Researcher: The target is a DUF385 domain-containing protein from Rubrobacteraceae: MAEAARERKAPPRLLMRVMNVIPRLVLRSPLHGLMDGKVLLLGFDGRRSGRRYTTPMSYVRVGDEVFMTTEAPWWKNLAGGAPVEMRLGGESRRGFAETLTREEGIAEVLRTILRHYPEYRRFVGVRVDERGRPEEETILEAARRGRVGIRVRLEDAA

The starting design is an 85-residue minibinder: DQFDFDDDEYSLKYAYEFARQMLFLLANSDGFTVSELEAAMQAFRQEMQQIFESSDLSSSEREKLEKIKAAIEKAFQELLAILQQ

Computed backbone of the complex, before any changes:
């Protein structure tokens, strides 16, 4: 009884109803075909609850690694490393997520993302100089505001 | 160190970031406009109204749903501000 309930424990009903509204708006519009490698759906388990959570994440892929940041406390479910599933460009991929919680690591994730996705600066409050280059101090400020870096190593596809 | 994810408190922050991420994608799509964001905000409000009307909500459930709605509306307003300068 308790084991089965824990394994199938769904997120709260009201939360799920609300959380499903936004993806329906995005996926029903012609704009969902424009998710051209800039957002994925990240799946992970709540470490103590066993609940399955799915969240959209802006990301950058560099080779076999996927980079993201978050300020939301769900990142703690990935602390120390955790398996994740991601919906990337129409396919499901598995990976192993690690968190970076020190300023230097967070800043390097931000630099990696901003190198490949400059518009992300508006999401994290990073300013650019007159040449469009991210200002280092604003990267460090973003890293200090409780934003955590996430790096996922992708598993090979079958 | 190991984390317990309390649904009540962390649900609000989760809902906020979820909405912010999805709407950031919309705002950064080619051809996406302020008018389209405003339409998405209105569509969200209509869907939420249907949830309120179609559900037999306790007073506690209604309060929690209002907080989740407000967190998502905050994400919409922040993105709207970005698009309008």
């Amino acid at each position: 009884m308790a084991e089965a309930a824990r394994e199938r424990k769904a997120p709260p009903r009201l939360l799920m109803r609300v959380m499903n509204v936004i993806p329906r708006l995005v996926l029903r519009s012609p704009l969902h075909g424009l998710m051209d490698g800039k957002v994925l759906l990240l799946g992970f388990d709540g470490r103590r609850s066993g609940r399955r959570y799915t969240t959209p994440m802006s990301y950058v892929r560099v080779g076999d690694e996927v980079f993201m940041t978050t300020e939301a406390p769900w990142w703690k479910n990935l602390a120390g490393g955790a398996p994740v599933e991601m919906r990337l460009g129409g396919e499901s991929r598995r990976g192993f997520a690690e968190t970076l919680t020190r300023e230097e690591g967070i800043a390097e994730v931000l630099r990696t993302i901003l190198r490949h996705y400059p518009e992300y600066r508006r999401f994290v409050g990073v300013r650019v100089d007159e040449r469009g280059r991210p200002e280092e101090e604003t990267i460090l400020e973003a890293a200090r505001r409780g934003r955590v870096g996430i790096r996922v190593r992708l598993e090979d596809a079958a | 160190d190991q984390f317990d994810f309390d649904d009540d408190e962390y649900s609000l922050k989760y809902a906020y970031e979820f909405a912010r991420q999805m709407l950031f994608l919309l705002a950064n799509s080619d051809g996406f406009t302020v008018s389209e964001l405003e339409a998405a905000m209105q569509a969200f409000r209509q869907e939420m109204q249907q949830i309120f009307e179609s559900s037999d909500l306790s007073s506690s459930e209604r309060e929690k749903l209002e907080k989740i709605k407000a967190a998502i509306e905050k994400a919409f307003q922040e993105l709207l501000a970005i698009l309008q300068q």

How does it sit?

Modeller: It has no reliable placement on the target. All structures and outcomes here are computed, with nothing measured in the lab. Each round mutates the best binder so far, the parent.

Researcher: Evaluate the effect of F18Y with R20V on affinity.

Modeller: Predicted affinity decreases, so both are dropped. They add a hydroxyl and remove a positive charge in the binder's first helix. Neither design docks convincingly, so contacts cannot explain the loss.

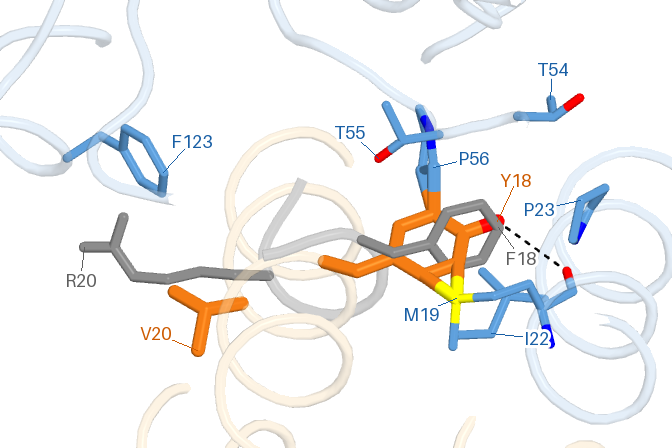
F18Y and R20V near target M19, P56 and F123, with old side chains gray, new ones orange and target residues blue. Here and below, any dashes link polar atoms that lie close in one sampled model; a bond that most other predictions lack is treated as absent in the text.

Researcher: What happens when M22Y and S55W are introduced?

Modeller: Predicted affinity holds about steady. The variant does find a pose: Y22, in the first helix, lies against target I22, P23, V26, M35 and P56, while loop residue W55 meets target L14 and R17. With no clear benefit, neither is kept.

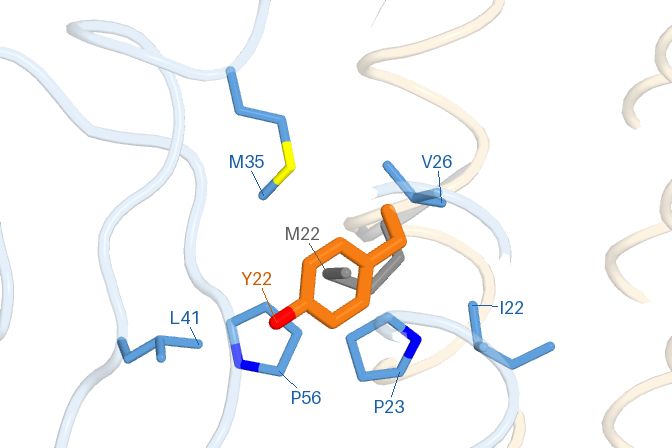
M22Y among target I22, P23, V26, M35 and P56.

Researcher: Verdict on D7K with L57K?

Modeller: Predicted to be detrimental, so the parent stays. Both put positive charge into binder loops, but without a dependable pose the cause is unclear.

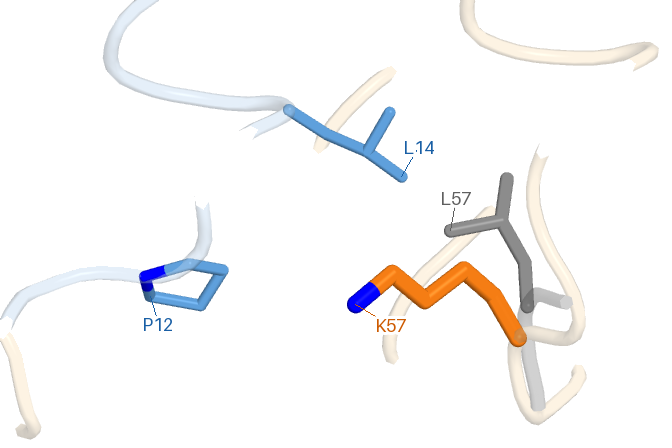
L57K near target P12 and L14, with the old binder laid onto the new pose.

Researcher: Is D30K with I51M expected to enhance or reduce affinity?

Modeller: Expected to do neither. Reversing a loop charge and putting a more flexible side chain in the second helix leaves the placement uncertain. Neither is retained.

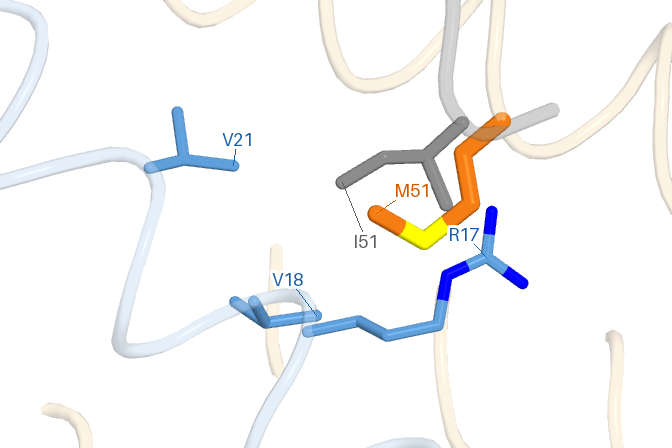
I51M beside target R17, V18 and V21.

Researcher: Is F3L with F44Y a downgrade?

Modeller: No, essentially a lateral move in the prediction. L3, in the binder's N-terminal loop, only grazes target R48, K76 and N77, while Y44 in the second helix rests on target V21. We keep the starting design.

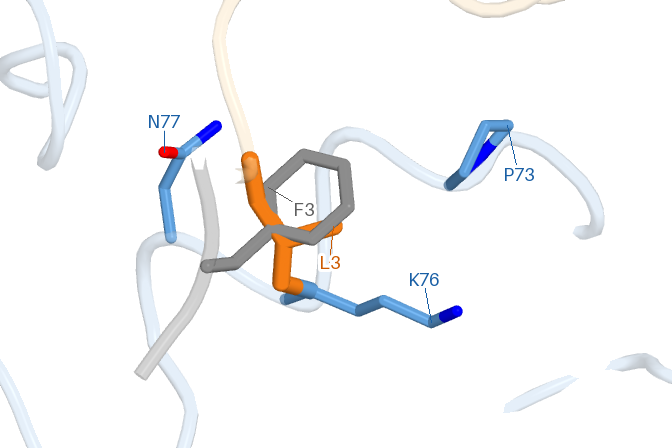
F3L near target P73, K76 and N77.

Researcher: Tell me what F3D with Y14F does to affinity.

Modeller: Raises it, as modelled, and both carry forward. The binder now has a defined pose. D3 forms salt bridges with target R47 and R48, plus a backbone hydrogen bond to target N77. F14, in the first helix, packs against target T55 and W74. An acid plausibly suits those arginines, and a ring without a hydroxyl is easier to bury, but neither mutation can be credited alone.

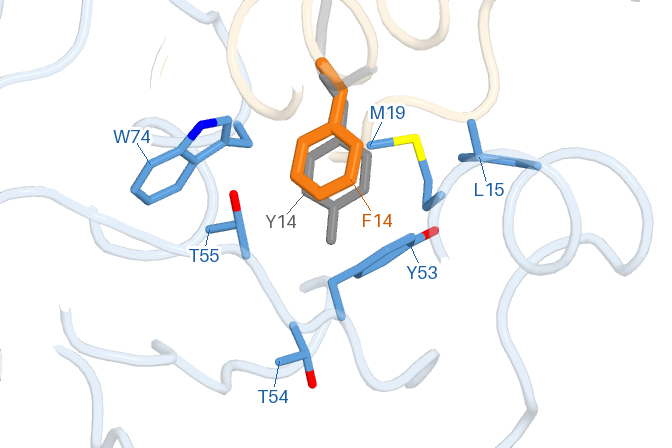
Y14F beside target Y53, T55 and W74.

Researcher: How does D6E affect affinity?

Modeller: Predicted affinity decreases, and D6 stays. In the parent, this loop aspartate forms a salt bridge with target R51; with glutamate, the whole pose becomes uncertain. The charge is unchanged, so side-chain length probably matters.

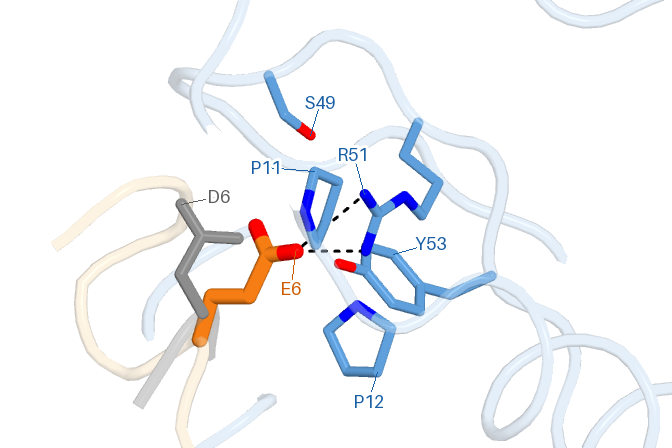
D6E near target S49, R51 and Y53.

Researcher: What happens with R20Y?

Modeller: Predicted affinity falls, so it is discarded. Binder R20 lies against target F123 and hydrogen-bonds to its backbone. Tyrosine removes a possible repulsion with target R147, yet the binder loses its settled placement. Arginine's reach and hydrogen bonding may outweigh that repulsion.

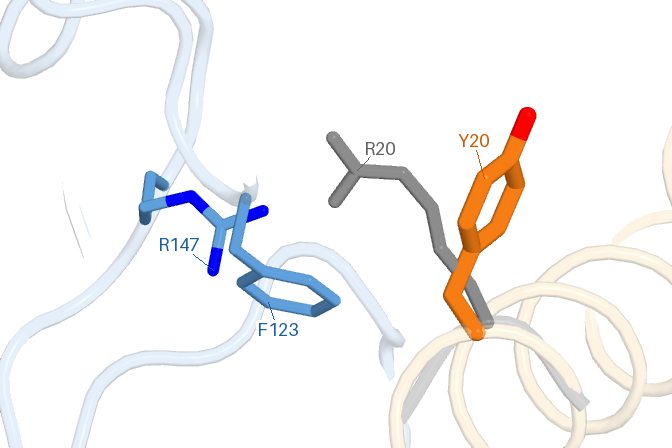
R20Y beside target F123 and R147.

Researcher: Your verdict on E47M?

Modeller: Strongly detrimental in the prediction, so E47 remains. From the binder's second helix, it packs against target V21 and forms a salt bridge with target R24. Methionine can pack but cannot pair with a charge, which may be why no reliable pose survives.

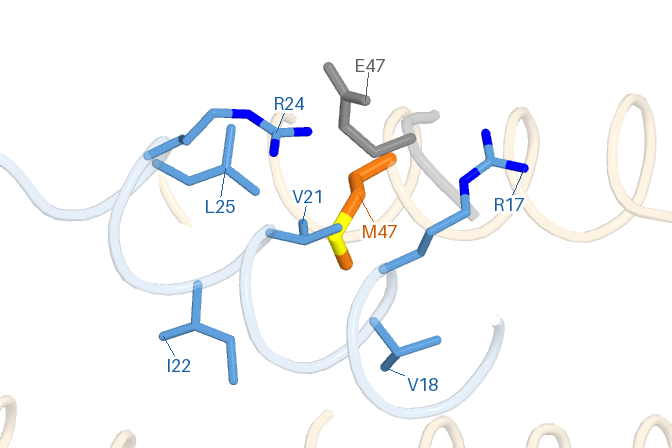
E47M near target V21, R24 and L25, with the variant laid onto the earlier design's pose.

Researcher: Should F5D enhance or reduce affinity?

Modeller: It is expected to enhance it, and becomes the parent. Binder F5 rests on target Y53 and W74. D5 instead hydrogen-bonds to the backbone of target R47, R48 and S49 and to the S49 side chain, while its own backbone bonds to target Y53. Binder D6 and Y10 gain packing, though D3 and D4 lose some contacts. A small carboxylate seems well suited to the backbone amides of this target loop.

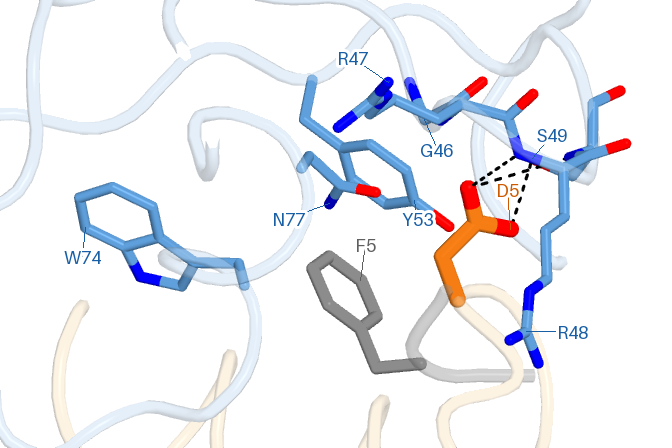
F5D with target G46, R47, R48, S49 and Y53.

Researcher: Should Q2L count as a downgrade?

Modeller: Yes, a predicted downgrade, and we keep Q2. That loop glutamine only brushes target R48, and leucine is similarly loose near target R47, R48 and K76. Despite gains elsewhere, binder D5 loses its hydrogen bonds to the backbone of target R47 and R48, a possible cause.

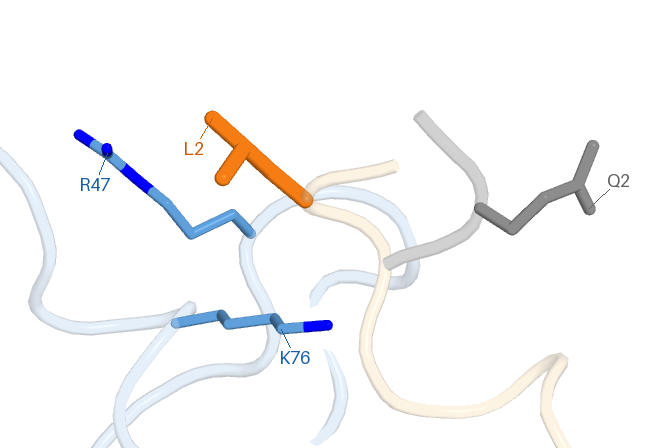
Q2L near target R47 and K76, with the old binder laid onto the new pose.

Researcher: Tell me what F18L with L26K does.

Modeller: Lowers predicted affinity sharply, and both are rejected. In the parent's first helix, F18 packs against target M19, I22, T55 and P56, and L26 against target V26. The variant has no trustworthy pose. Shrinking one side chain and charging the other could each spoil this largely nonpolar contact.

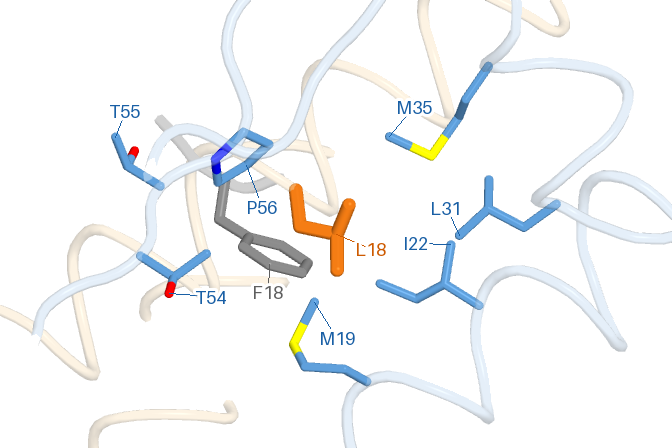
F18L among target M19, I22, T55 and P56.

Researcher: Evaluate L83M.

Modeller: No discernible effect on predicted affinity, so the parent stands. L83, late in the binder's third helix, just skims target R122, and methionine makes no consistent contact. The position appears peripheral.

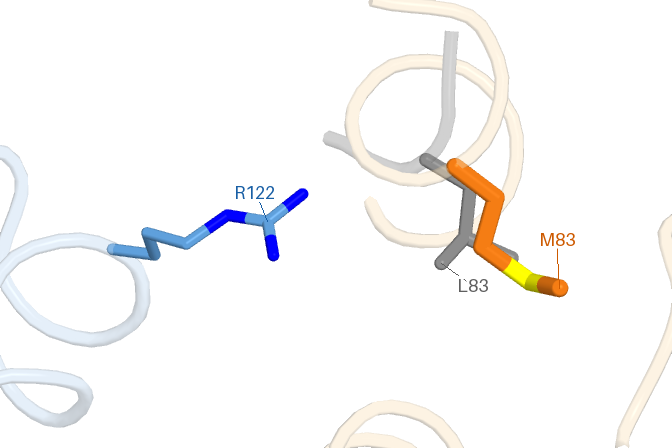
L83M near target R122.

Researcher: What happens to affinity with A15V?

Modeller: It falls in the prediction, so A15 stays. This first-helix alanine lightly touches target L15 and M19. Valine packs against that methionine, but binder D5 loses hydrogen bonds to the target's R47 and R48 backbone. The branched side chain may shift the binder enough to loosen that grip.

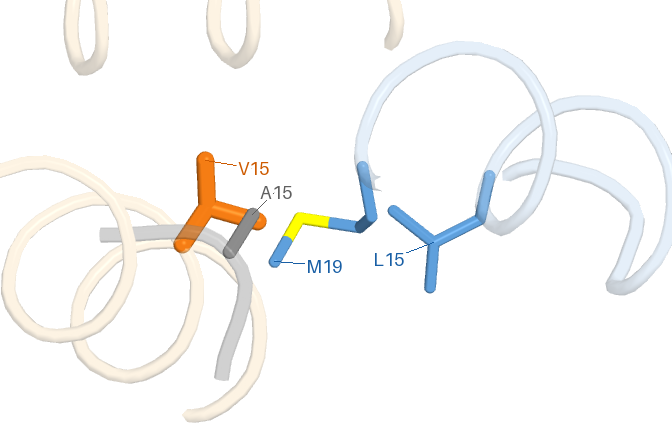
A15V beside target L15 and M19.

Researcher: Verdict on S11H with A40L?

Modeller: Predicted to be beneficial, and both are kept. In the first helix, H11 retains serine's contact with target L15 and adds a hydrogen bond to target Y53. In the second, L40 packs against target L25, which alanine scarcely reaches. Binder F32 also gains target L31, while E61 loses a salt bridge to target R13. Both larger side chains may fill spare room, but their contributions cannot be separated.

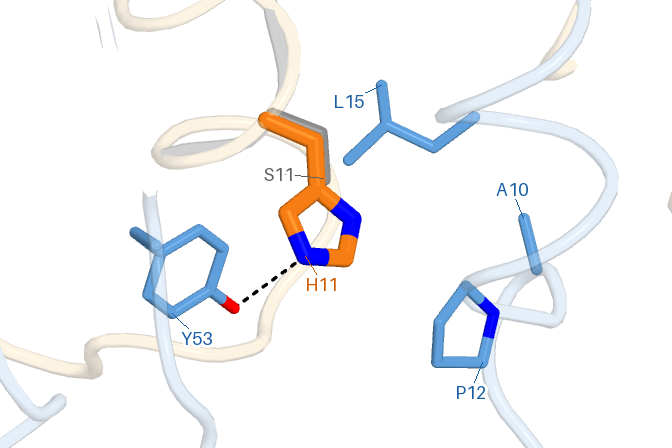
S11H near target P12, L15 and Y53.

Researcher: Is I72T expected to be enhancing or reducing?

Modeller: Expected to be enhancing, so it joins the parent. I72, in the third helix, packs against target I22, whereas threonine only grazes target V18 and I22. That alone does not explain a gain. The smaller residue may let the binder resettle: some contacts go, but binder F14 reaches target F44, L26 meets target M35, and S29 hydrogen-bonds to the target's L34 backbone.

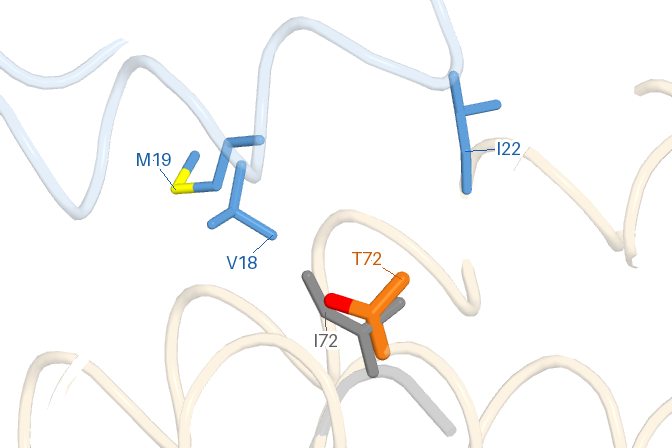
I72T near target V18, M19 and I22.

Researcher: Is Y10F a downgrade from the parent?

Modeller: No, a predicted upgrade, and it is kept. This first-helix ring still packs against target Y53, P73 and W74, but gives up its hydrogen bond to target N77. Binder E17 gains one to the target's E71 backbone, and L57 and L65 gain packing on target L14, with small losses elsewhere. Perhaps the ring seats better without a hydroxyl to satisfy.

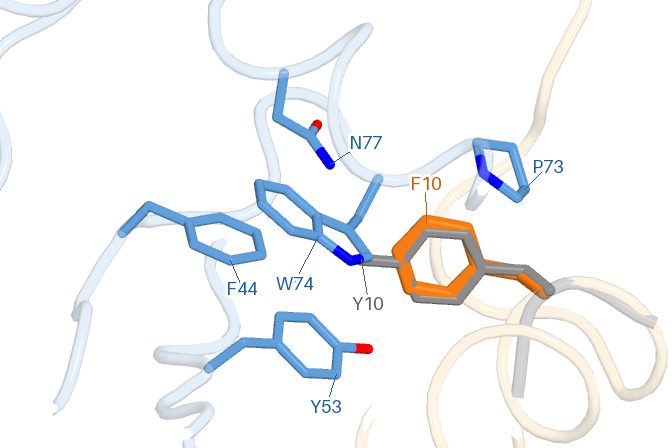
Y10F among target Y53, P73, W74 and N77.

Researcher: Which design comes out best?

Modeller: The one carrying F3D, F5D, Y10F, S11H, Y14F, A40L and I72T. Its predicted binding is far better than the start's, with a confidently modelled interface.

Its sequence is: DQDDDDDDEFHLKFAYEFARQMLFLLANSDGFTVSELEALMQAFRQEMQQIFESSDLSSSEREKLEKIKAATEKAFQELLAILQQ

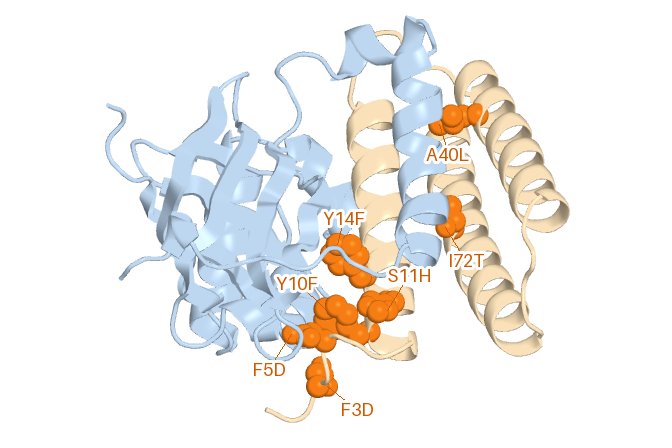
The final complex, with the target pale blue, the binder pale orange and side chains that differ from the start as orange spheres.

Researcher: What does this target want from a binder?

Modeller: The predictions favor short acidic side chains against the target's R47 to R51 stretch, with binder D5 accepting hydrogen bonds from its backbone and D6 pairing with target R51.

They also favor a first helix rich in nonpolar rings: binder F10 and F14 against target Y53 and W74, and F18 against target M19 and P56. Binder M22, L25 and L26 extend that surface over target M35, while L40, F44 and L65 cover the target helix bearing L14, V18, V21 and L25. The polar anchors to preserve are binder H11 to target Y53, R20 to target F123, and E47 to target R24.

The predictions argue against lengthening binder D6, making E47 nonpolar, swapping R20 for tyrosine, or shrinking F18 while charging L26. They also disfavor leucine at binder position 2 and valine at 15, both of which cost D5 hydrogen bonds. Position 72 does better with threonine than isoleucine, so extra packing is worth judging by its effect on the whole interface.